Side-chain swaps in a nanobody against a bacterial nuclear transport factor 2 family protein

The target is a bacterial nuclear transport factor 2 family protein, or possibly one domain of it: MTEDEARSFAADWIEAWNSHDLDRIMTHYAEDLVLVSPIAAQLLNDPAGIVRGKDSLREYFQKGLNAFPQLRFDLIEVMRGLSSIVLYYKNQKGTKSGEFMELNPQRKITRVVANYSA

The starting nanobody, numbered sequentially along its chain, is: DVQLQASGGGSVQAGGSLRLSCVASQNIFSFHYMGWYRQVPGSQRERVALILKSITDYAGSVEGRFTISRDNAKNSIYLQMNNLKPEDSAVYYCRAKGRNPYWGQGTQVTVSS

Folding the sequences together gives this model.
Amino acid sequence: MTEDEARSFAADWIEAWNSHDLDRIMTHYAEDLVLVSPIAAQLLNDPAGIVRGKDSLREYFQKGLNAFPQLRFDLIEVMRGLSSIVLYYKNQKGTKSGEFMELNPQRKITRVVANYSA
Amino acid sequence: DVQLQASGGGSVQAGGSLRLSCVASQNIFSFHYMGWYRQVPGSQRERVALILKSITDYAGSVEGRFTISRDNAKNSIYLQMNNLKPEDSAVYYCRAKGRNPYWGQGTQVTVSS
């Protein structure tokens, strides 16, 4: 993944979330994705915080958009791996997030590990 | 105002193919995405396929059988539907989303067993 491709992916992901358009958000994810997040643990009342598959992810994201109707992300930086990226961004309250994402060859997210500032 | 004209629906036997077309009244490059949705009576419209600048996305029930494509010069998107099943029968709607959403008129697809 080139630097320009990673930057474009990150920009599109941020714009999708800031539009609150769930259909657009979901286009970034593979059918077999796995997400791990402390927010998922909290909103789903499941201490493992694991979401598997696109249907379950859609339900989780809908709960997040409902719980945070003012949700807005500002991209700080995108960092590249071999087949992965990390998105570093802040939300409307100034909380910073480091979100690790593995990507398949079709540029769909297959694994997410979400991390938040203290 | 954006107008979307959908066509290509019809009746086919199970296992058959159809190709839907949607022509926009303006340049489609400016939309964030376009796509196809479908609706059976009594249900909400469901996403079938979306096309963004560099990404396509499909509902799981159609992946591997349907292909969305775009021709910017013709301001058009297409849906190639192969190996059709009776559960694919629905009214199919073209959608374009920029700042605002726009919907085309539906085109009926009927798949008989």
């Amino acid at each position: 993944m080139t630097e320009d491709e990673a930057r474009s992916f990150a920009a599109d992901w941020i714009e999708a979330w800031n539009s609150h358009d769930l259909d657009r958000i979901m286009t970034h994810y593979a059918e077999d994705l796995v997400l791990v997040s402390p927010i998922a643990a909290q909103l789903l009342n499941d201490p493992a915080g694991i979401v598997r598959g696109k249907d379950s992810l859609r339900e989780y994201f809908q709960k997040g958009l409902n719980a945070f109707p003012q949700l807005r992300f500002d991209l700080i930086e995108v960092m590249r791996g071999l087949s992965s990226i990390v998105l570093y961004y802040k939300n409307q309250k100034g909380t910073k997030s480091g979100e690790f994402m593995e990507l398949n060859p079709q540029r769909k997210i297959t694994r997410v590990v979400a991390n938040y500032s203290a | 105002d954006v107008q979307l004209q959908a066509s290509g629906g019809g009746s086919v036997q199970a296992g058959g193919s159809l190709r839907l077309s949607c022509v926009a009244s303006q340049n489609i490059f400016s939309f964030h995405y376009m796509g196809w949705y479908r609706q059976v009576p009594g249900s909400q419209r469901e996403r079938v396929a979306l096309i963004l600048k560099s990404i396509t996305d499909y509902a799981g029930s159609v992946e591997g059988r349907f292909t969305i494509s775009r021709d910017n010069a013709k301001n058009s998107i297409y849906l190639q539907m192969n190996n059709l099943k009776p559960e694919d029968s629905a009214v199919y709607y073209c959608r374009a989303k920029g700042r605002n959403p726009y919907w085309g008129q539906g085109t009926q697809v009927t798949v008989s067993s």

All the structures are models, and every effect on binding described here comes from calculation rather than experiment.

The first candidate carries H32→L, in the binder's CDR1, and is a far poorer predicted binder than the starting design. The histidine lies against the target's R24 and hydrogen bonds to it, whereas with leucine the model finds no reliable way to dock the nanobody. Leucine has neither a flat ring nor a polar group, and either loss could matter beside an arginine. The starting design remains the running best.

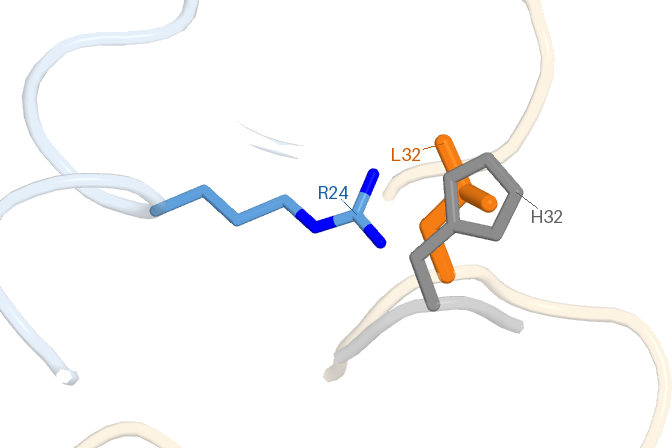
H32→L beside target R24, with the old side chain in gray, the new one in orange and the target's residues in blue. Dashes in these pictures mark polar contacts in a single prediction; a bond that most other predictions lack is treated as absent in the text.

Next comes R95→L in CDR3, which is predicted to be advantageous. The arginine forms a salt bridge with the target's D23, and the leucine has no lasting contact with the target at all. However, the binder's K97 now pairs with target D21. One reading is that this pairing suits the acidic patch better, especially as D23 already has a hydrogen-bond partner in the binder's Y37. This candidate becomes the running best.

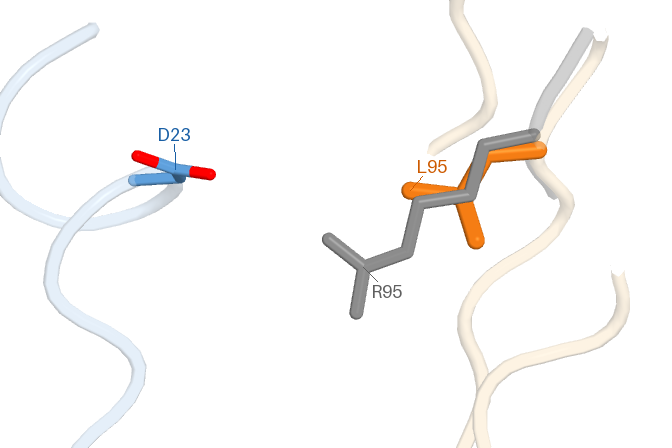
R95→L, shown with target D23.

With L95 in place, H32→W gives a better predicted binder. Tryptophan gives up the histidine's hydrogen bond to target R24, but still rests against that residue and also reaches S19. The hydrogen bond is evidently dispensable, and a broad aromatic face, a common partner for arginine, is probably what suits this spot. W32 is carried forward.

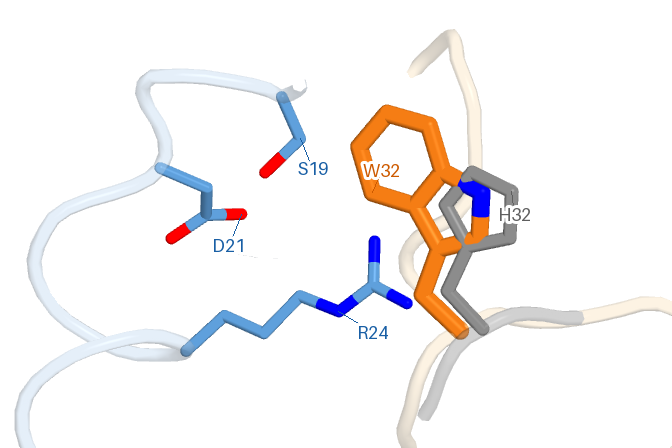
H32→W, shown with target S19, D21 and R24.

In CDR2, L50→Y is predicted to be severely damaging. The leucine fits against the target's D23 and T27, and the tyrosine variant cannot be placed on the target with any confidence. I suspect that the longer, rigid ring crowds a space that leucine already fills. The running best keeps L50.

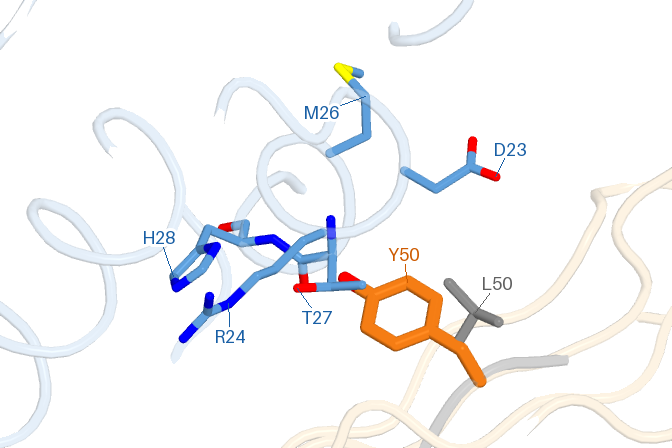
L50→Y laid onto the earlier design's pose, with target D23, R24, M26, T27 and H28.

The candidate with Y33→S, in CDR1, is a much poorer predicted binder. The tyrosine hydrogen bonds to the target's D21 while lying against both D21 and R24, and with serine no dependable complex emerges. Serine has a hydroxyl too, but it is presumably too short to deliver it to the same place, and it has no ring to cover the target's surface.

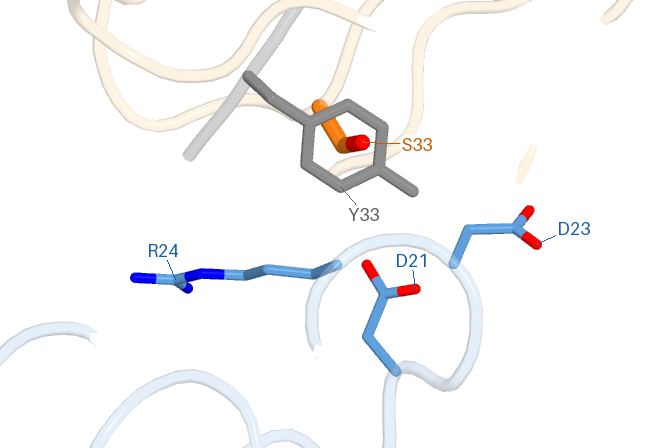
Y33→S, shown with target D21, D23 and R24.

Swapping L52→I in CDR2 is predicted to be damaging. Both isomers touch the target's T27, so the differences show up nearby: the binder's K53 gains a salt bridge to target D12, while its I55 loses contact with T27. Isoleucine branches close to the backbone and may nudge the loop into a less favorable shape, for which the new charge pair does not compensate. The swap is dropped.

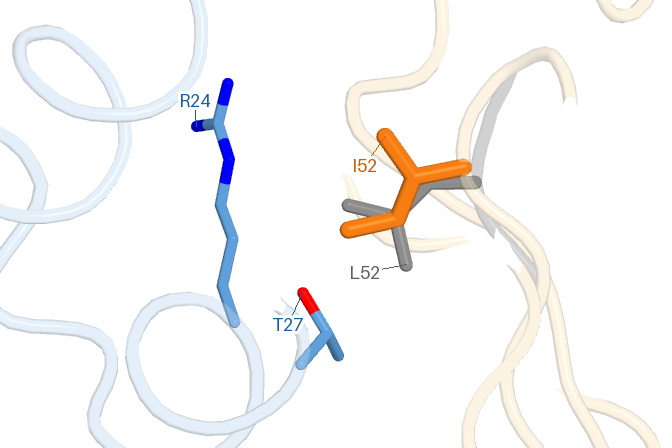
L52→I, shown with target R24 and T27.

Further along CDR2, D57→G makes a far poorer predicted binder. The aspartate sits against the target's T27 and forms salt bridges with its K54 and K108. Glycine removes the side chain altogether, and the docking becomes uncertain. A negative charge between these lysines looks like an anchor, although the added backbone flexibility could also contribute.

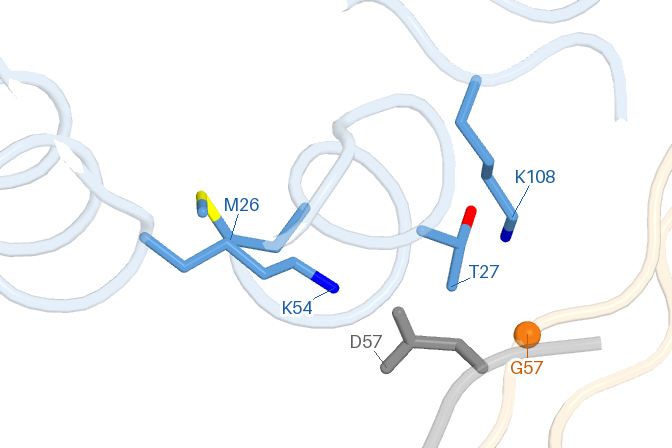
D57→G, shown with target M26, T27, K54 and K108.

Made together, L50→I, I55→P and D57→V are predicted to be very damaging. In the running best, all three original residues touch the target's T27, with L50 also meeting D23 and D57 pairing with the lysines. The variant has no trustworthy placement. Losing the charge at 57 might be enough to explain that, but proline also constrains the backbone, and the effects cannot be separated.

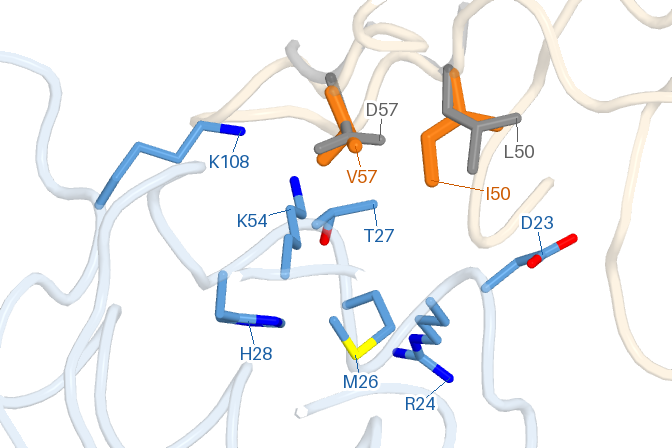
D57→V and L50→I laid onto the earlier design's pose, with target residues including D23, T27, K54 and K108.

With Y33→Q, the nanobody is again a much poorer predicted binder. Glutamine is longer than serine and could in principle donate a hydrogen bond to the target's D21, yet the model settles on no convincing arrangement. A flexible polar chain seems a poor substitute for a rigid ring that meets both D21 and R24.

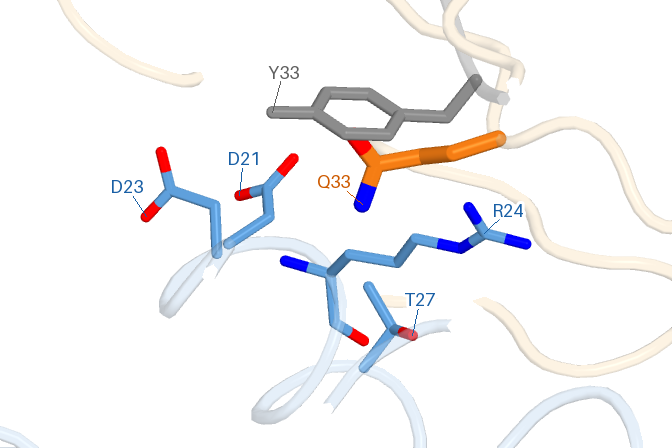
Y33→Q, shown with target D21, D23, R24 and T27.

The swap D57→F is predicted to do severe damage. Phenylalanine offers plenty of surface for the target's T27 but no charge for K54 and K108, and this candidate also fails to dock reliably. Since neither removing the side chain nor making it large and hydrophobic is tolerated, the carboxylate is the likely requirement. The running best still differs from the start only by W32 and L95.

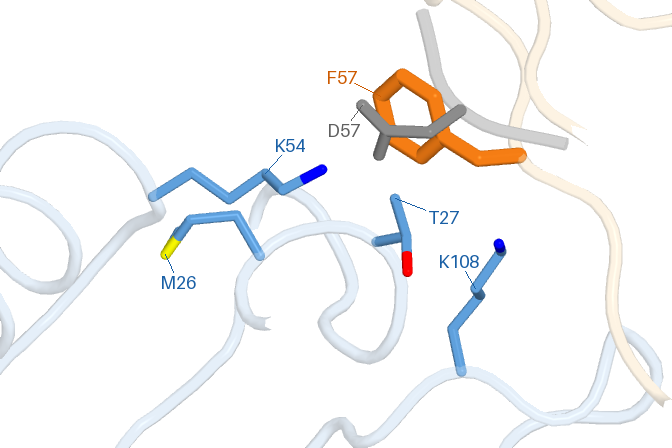
D57→F, shown with target M26, T27, K54 and K108.

A candidate combining S30→T, S54→L and I55→L is a better predicted binder. Position 30, in CDR1, has no persistent contact with the target as either residue. In CDR2, the serine at 54 has none either, but its leucine replacement reaches the target's S8. Position 55 moves from target T27 to lie against H28, R107 and K108, where the hydrocarbon stretches of the basic side chains can suit a leucine. The broader CDR2 contact is a plausible source of the gain, though no single swap can be credited. All three enter the running best.

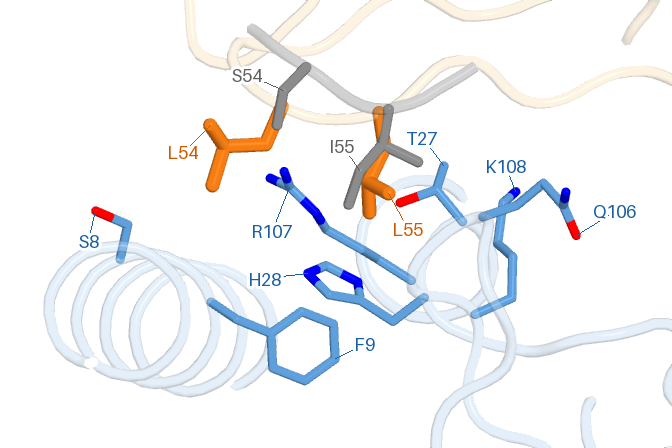
I55→L and S54→L, shown with target residues including S8, T27, H28, R107 and K108.

On that background, L55→D is predicted to be strongly damaging. The aspartate makes a salt bridge with the target's K108, but the leucine's packing against H28, R107 and K108 is gone. Its neighbors in the binder suffer too: D57 loses its own bridge to K108, L50 leaves target T27, and L54 leaves target S8. The two aspartates may be competing for one lysine, so a basic patch does not necessarily reward another acid.

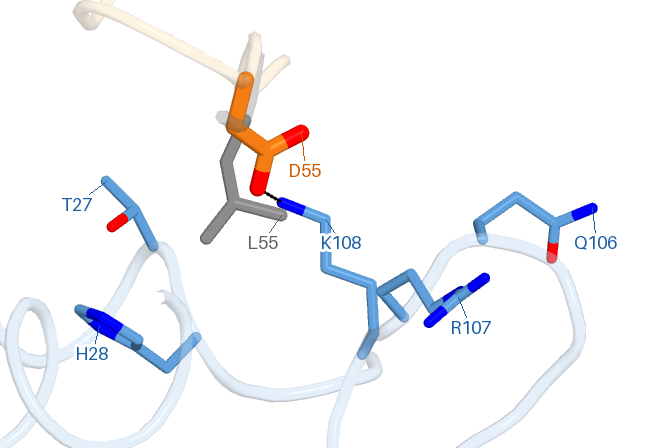
L55→D, shown with target T27, H28, Q106, R107 and K108.

Back in CDR1, W32→T yields a far poorer predicted binder. Threonine still touches the target's R24 but no longer reaches S19, and the binder's L54 loses its contact with target S8 as well. Taken with the earlier leucine result, this suggests that position 32 needs an aromatic ring, whose support may be felt across the interface. W32 stays.

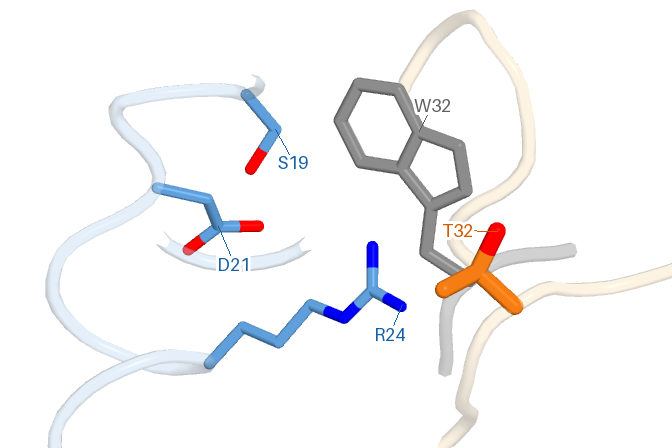
W32→T, shown with target S19, D21 and R24.

The combination of Y33→Q, L50→I and L55→F is predicted to be highly damaging. It alters the residues that meet the target at D21 and R24, at D23 and T27, and around K108, and no credible complex results. Y33→Q was already very damaging alone, so we learn little about isoleucine at 50 or phenylalanine at 55.

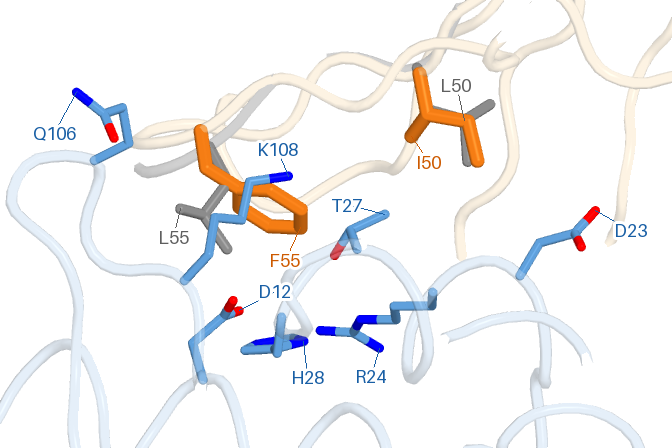
L55→F and L50→I laid onto the earlier design's pose, with target residues including D23, T27, H28 and K108.

Y33→L also produces a much poorer predicted binder. Leucine supplies hydrophobic bulk but cannot hydrogen bond to the target's D21, and the binder's position is again unresolved. With small, polar and aliphatic replacements all faring badly, tyrosine's combination of a ring and a hydroxyl at its tip appears to be what fits here.

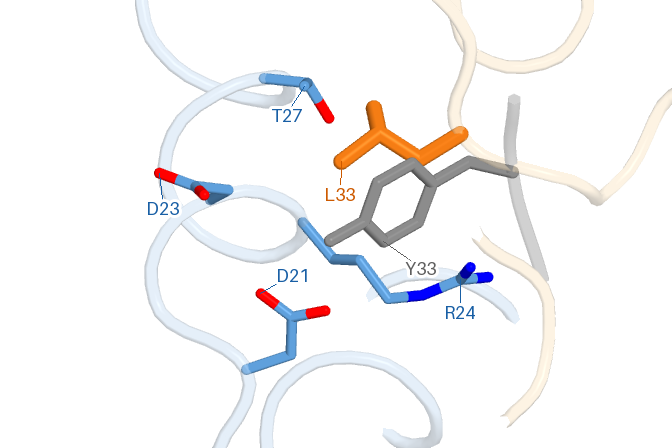
Y33→L, shown with target D21, D23, R24 and T27.

Together, L55→V, D57→R and K97→R make a far poorer predicted binder. This time the model docks the nanobody in a different way. V55 trades the patch around target K108 for packing and a backbone hydrogen bond at D4. R57 hydrogen bonds to target S8 instead of pairing with the lysines, and R97, with the D21 salt bridge gone, lies against target L75 and hydrogen bonds to its backbone. Reversing the charge at 57 could well repel K54 and K108, but it is not isolated here. None of these swaps is kept.

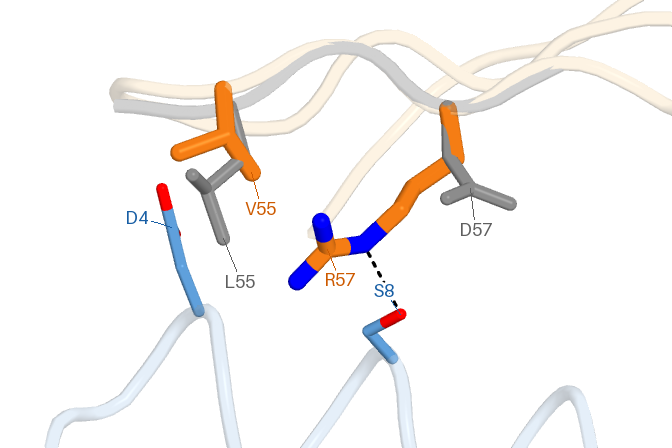
L55→V and D57→R beside target D4 and S8, with the old binder laid onto the new pose.

The single swap L54→F is predicted to be tolerated, with essentially no change. Leucine rests on the target's S8, while phenylalanine only grazes S8 and D12. The position seems to have room for a larger hydrophobic group without making use of it, and the running best retains leucine.

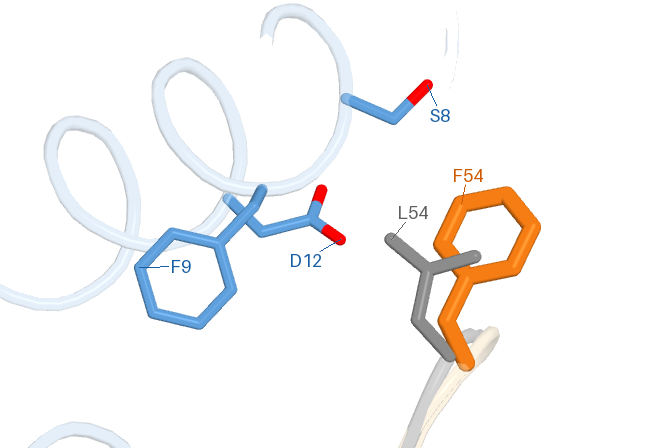
L54→F, shown with target S8, F9 and D12.

A candidate with L50→A, L52→Y and D57→P is predicted to be badly damaged. All three original side chains contact the target's T27, and with them replaced the model offers no reliable docking. The swaps shrink one contact, enlarge another and remove the charge facing target K54 and K108. That loss fits the other results at 57, though any of the three could contribute.

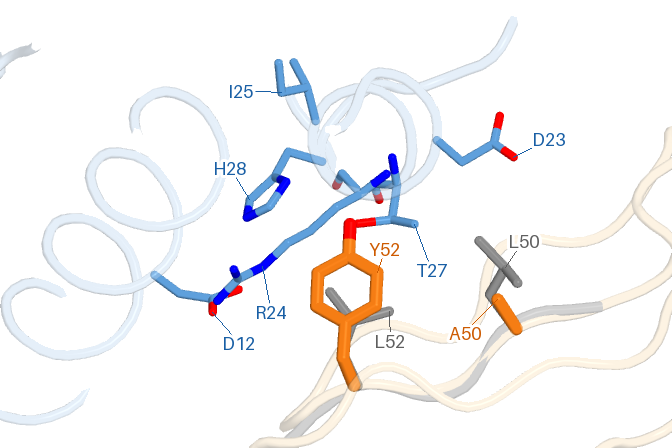
L52→Y and L50→A laid onto the earlier design's pose, with target residues including D23, R24, T27 and H28.

L52→G on its own gives a better predicted binder. The leucine's contact with the target's T27 disappears and glycine makes no stable contact in its place, but the binder's L54 now lies against target D12 as well as S8. Glycine may let CDR2 settle more closely onto that helix. This would fit the poorer result with isoleucine, which restricts the backbone, if loop shape matters more here than side-chain contact. This candidate becomes the running best.

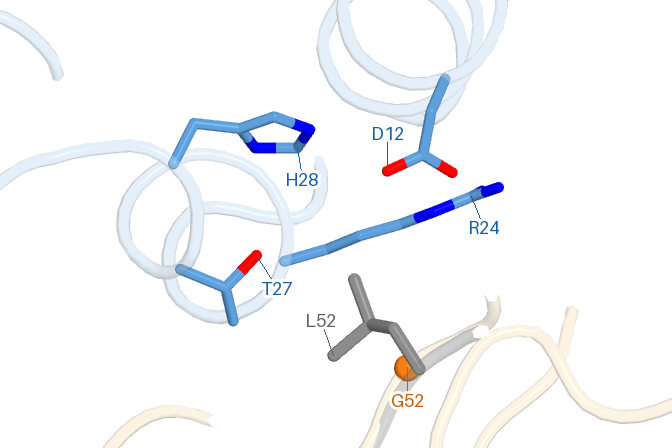
L52→G, shown with target D12, R24, T27 and H28.

That design is the best overall, carrying S30→T, H32→W, L52→G, S54→L, I55→L and R95→L. It is a far better predicted binder than the start, and its interface is modelled with confidence.

Its sequence is: DVQLQASGGGSVQAGGSLRLSCVASQNIFTFWYMGWYRQVPGSQRERVALIGKLLTDYAGSVEGRFTISRDNAKNSIYLQMNNLKPEDSAVYYCLAKGRNPYWGQGTQVTVSS

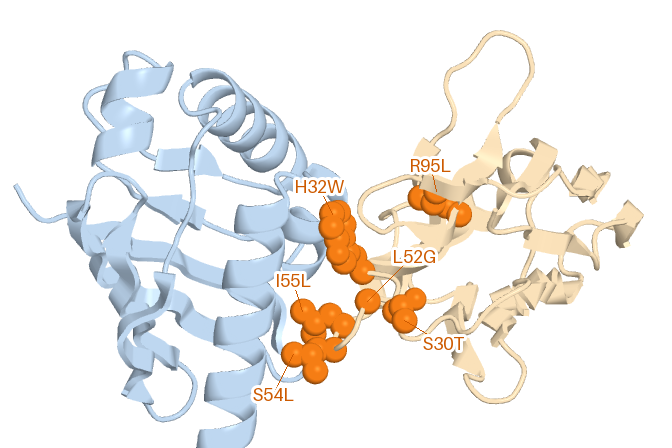
The whole final complex, with the target in pale blue, the binder in pale orange and the side chains that differ from the start as orange spheres.

Against this target, the predictions favor aromatic residues in CDR1: tryptophan at 32 against the target's S19 and R24, and tyrosine at 33 against D21 and R24. In CDR2 they favor leucine at 50 over target D23 and T27, glycine at 52, leucine or phenylalanine at 54 near S8 and D12, leucine at 55 against H28, R107 and K108, and aspartate at 57 between the target's K54 and K108. In CDR3, leucine is preferred to arginine at 95, with K97 pairing with target D21. The final model also has hydrogen bonds from Y37 to target D23 and from T56 to target K108, the latter through the backbone, and a salt bridge from K53 to target E15, though these binder positions were never varied.

The predictions argue against losing the ring at 32 or 33, placing tyrosine at 50 or isoleucine at 52, adding an acid at 55, or removing the one at 57. They also caution against judging a swap by its own contacts, since a new salt bridge can accompany a poorer predicted binder and a lost contact a better one.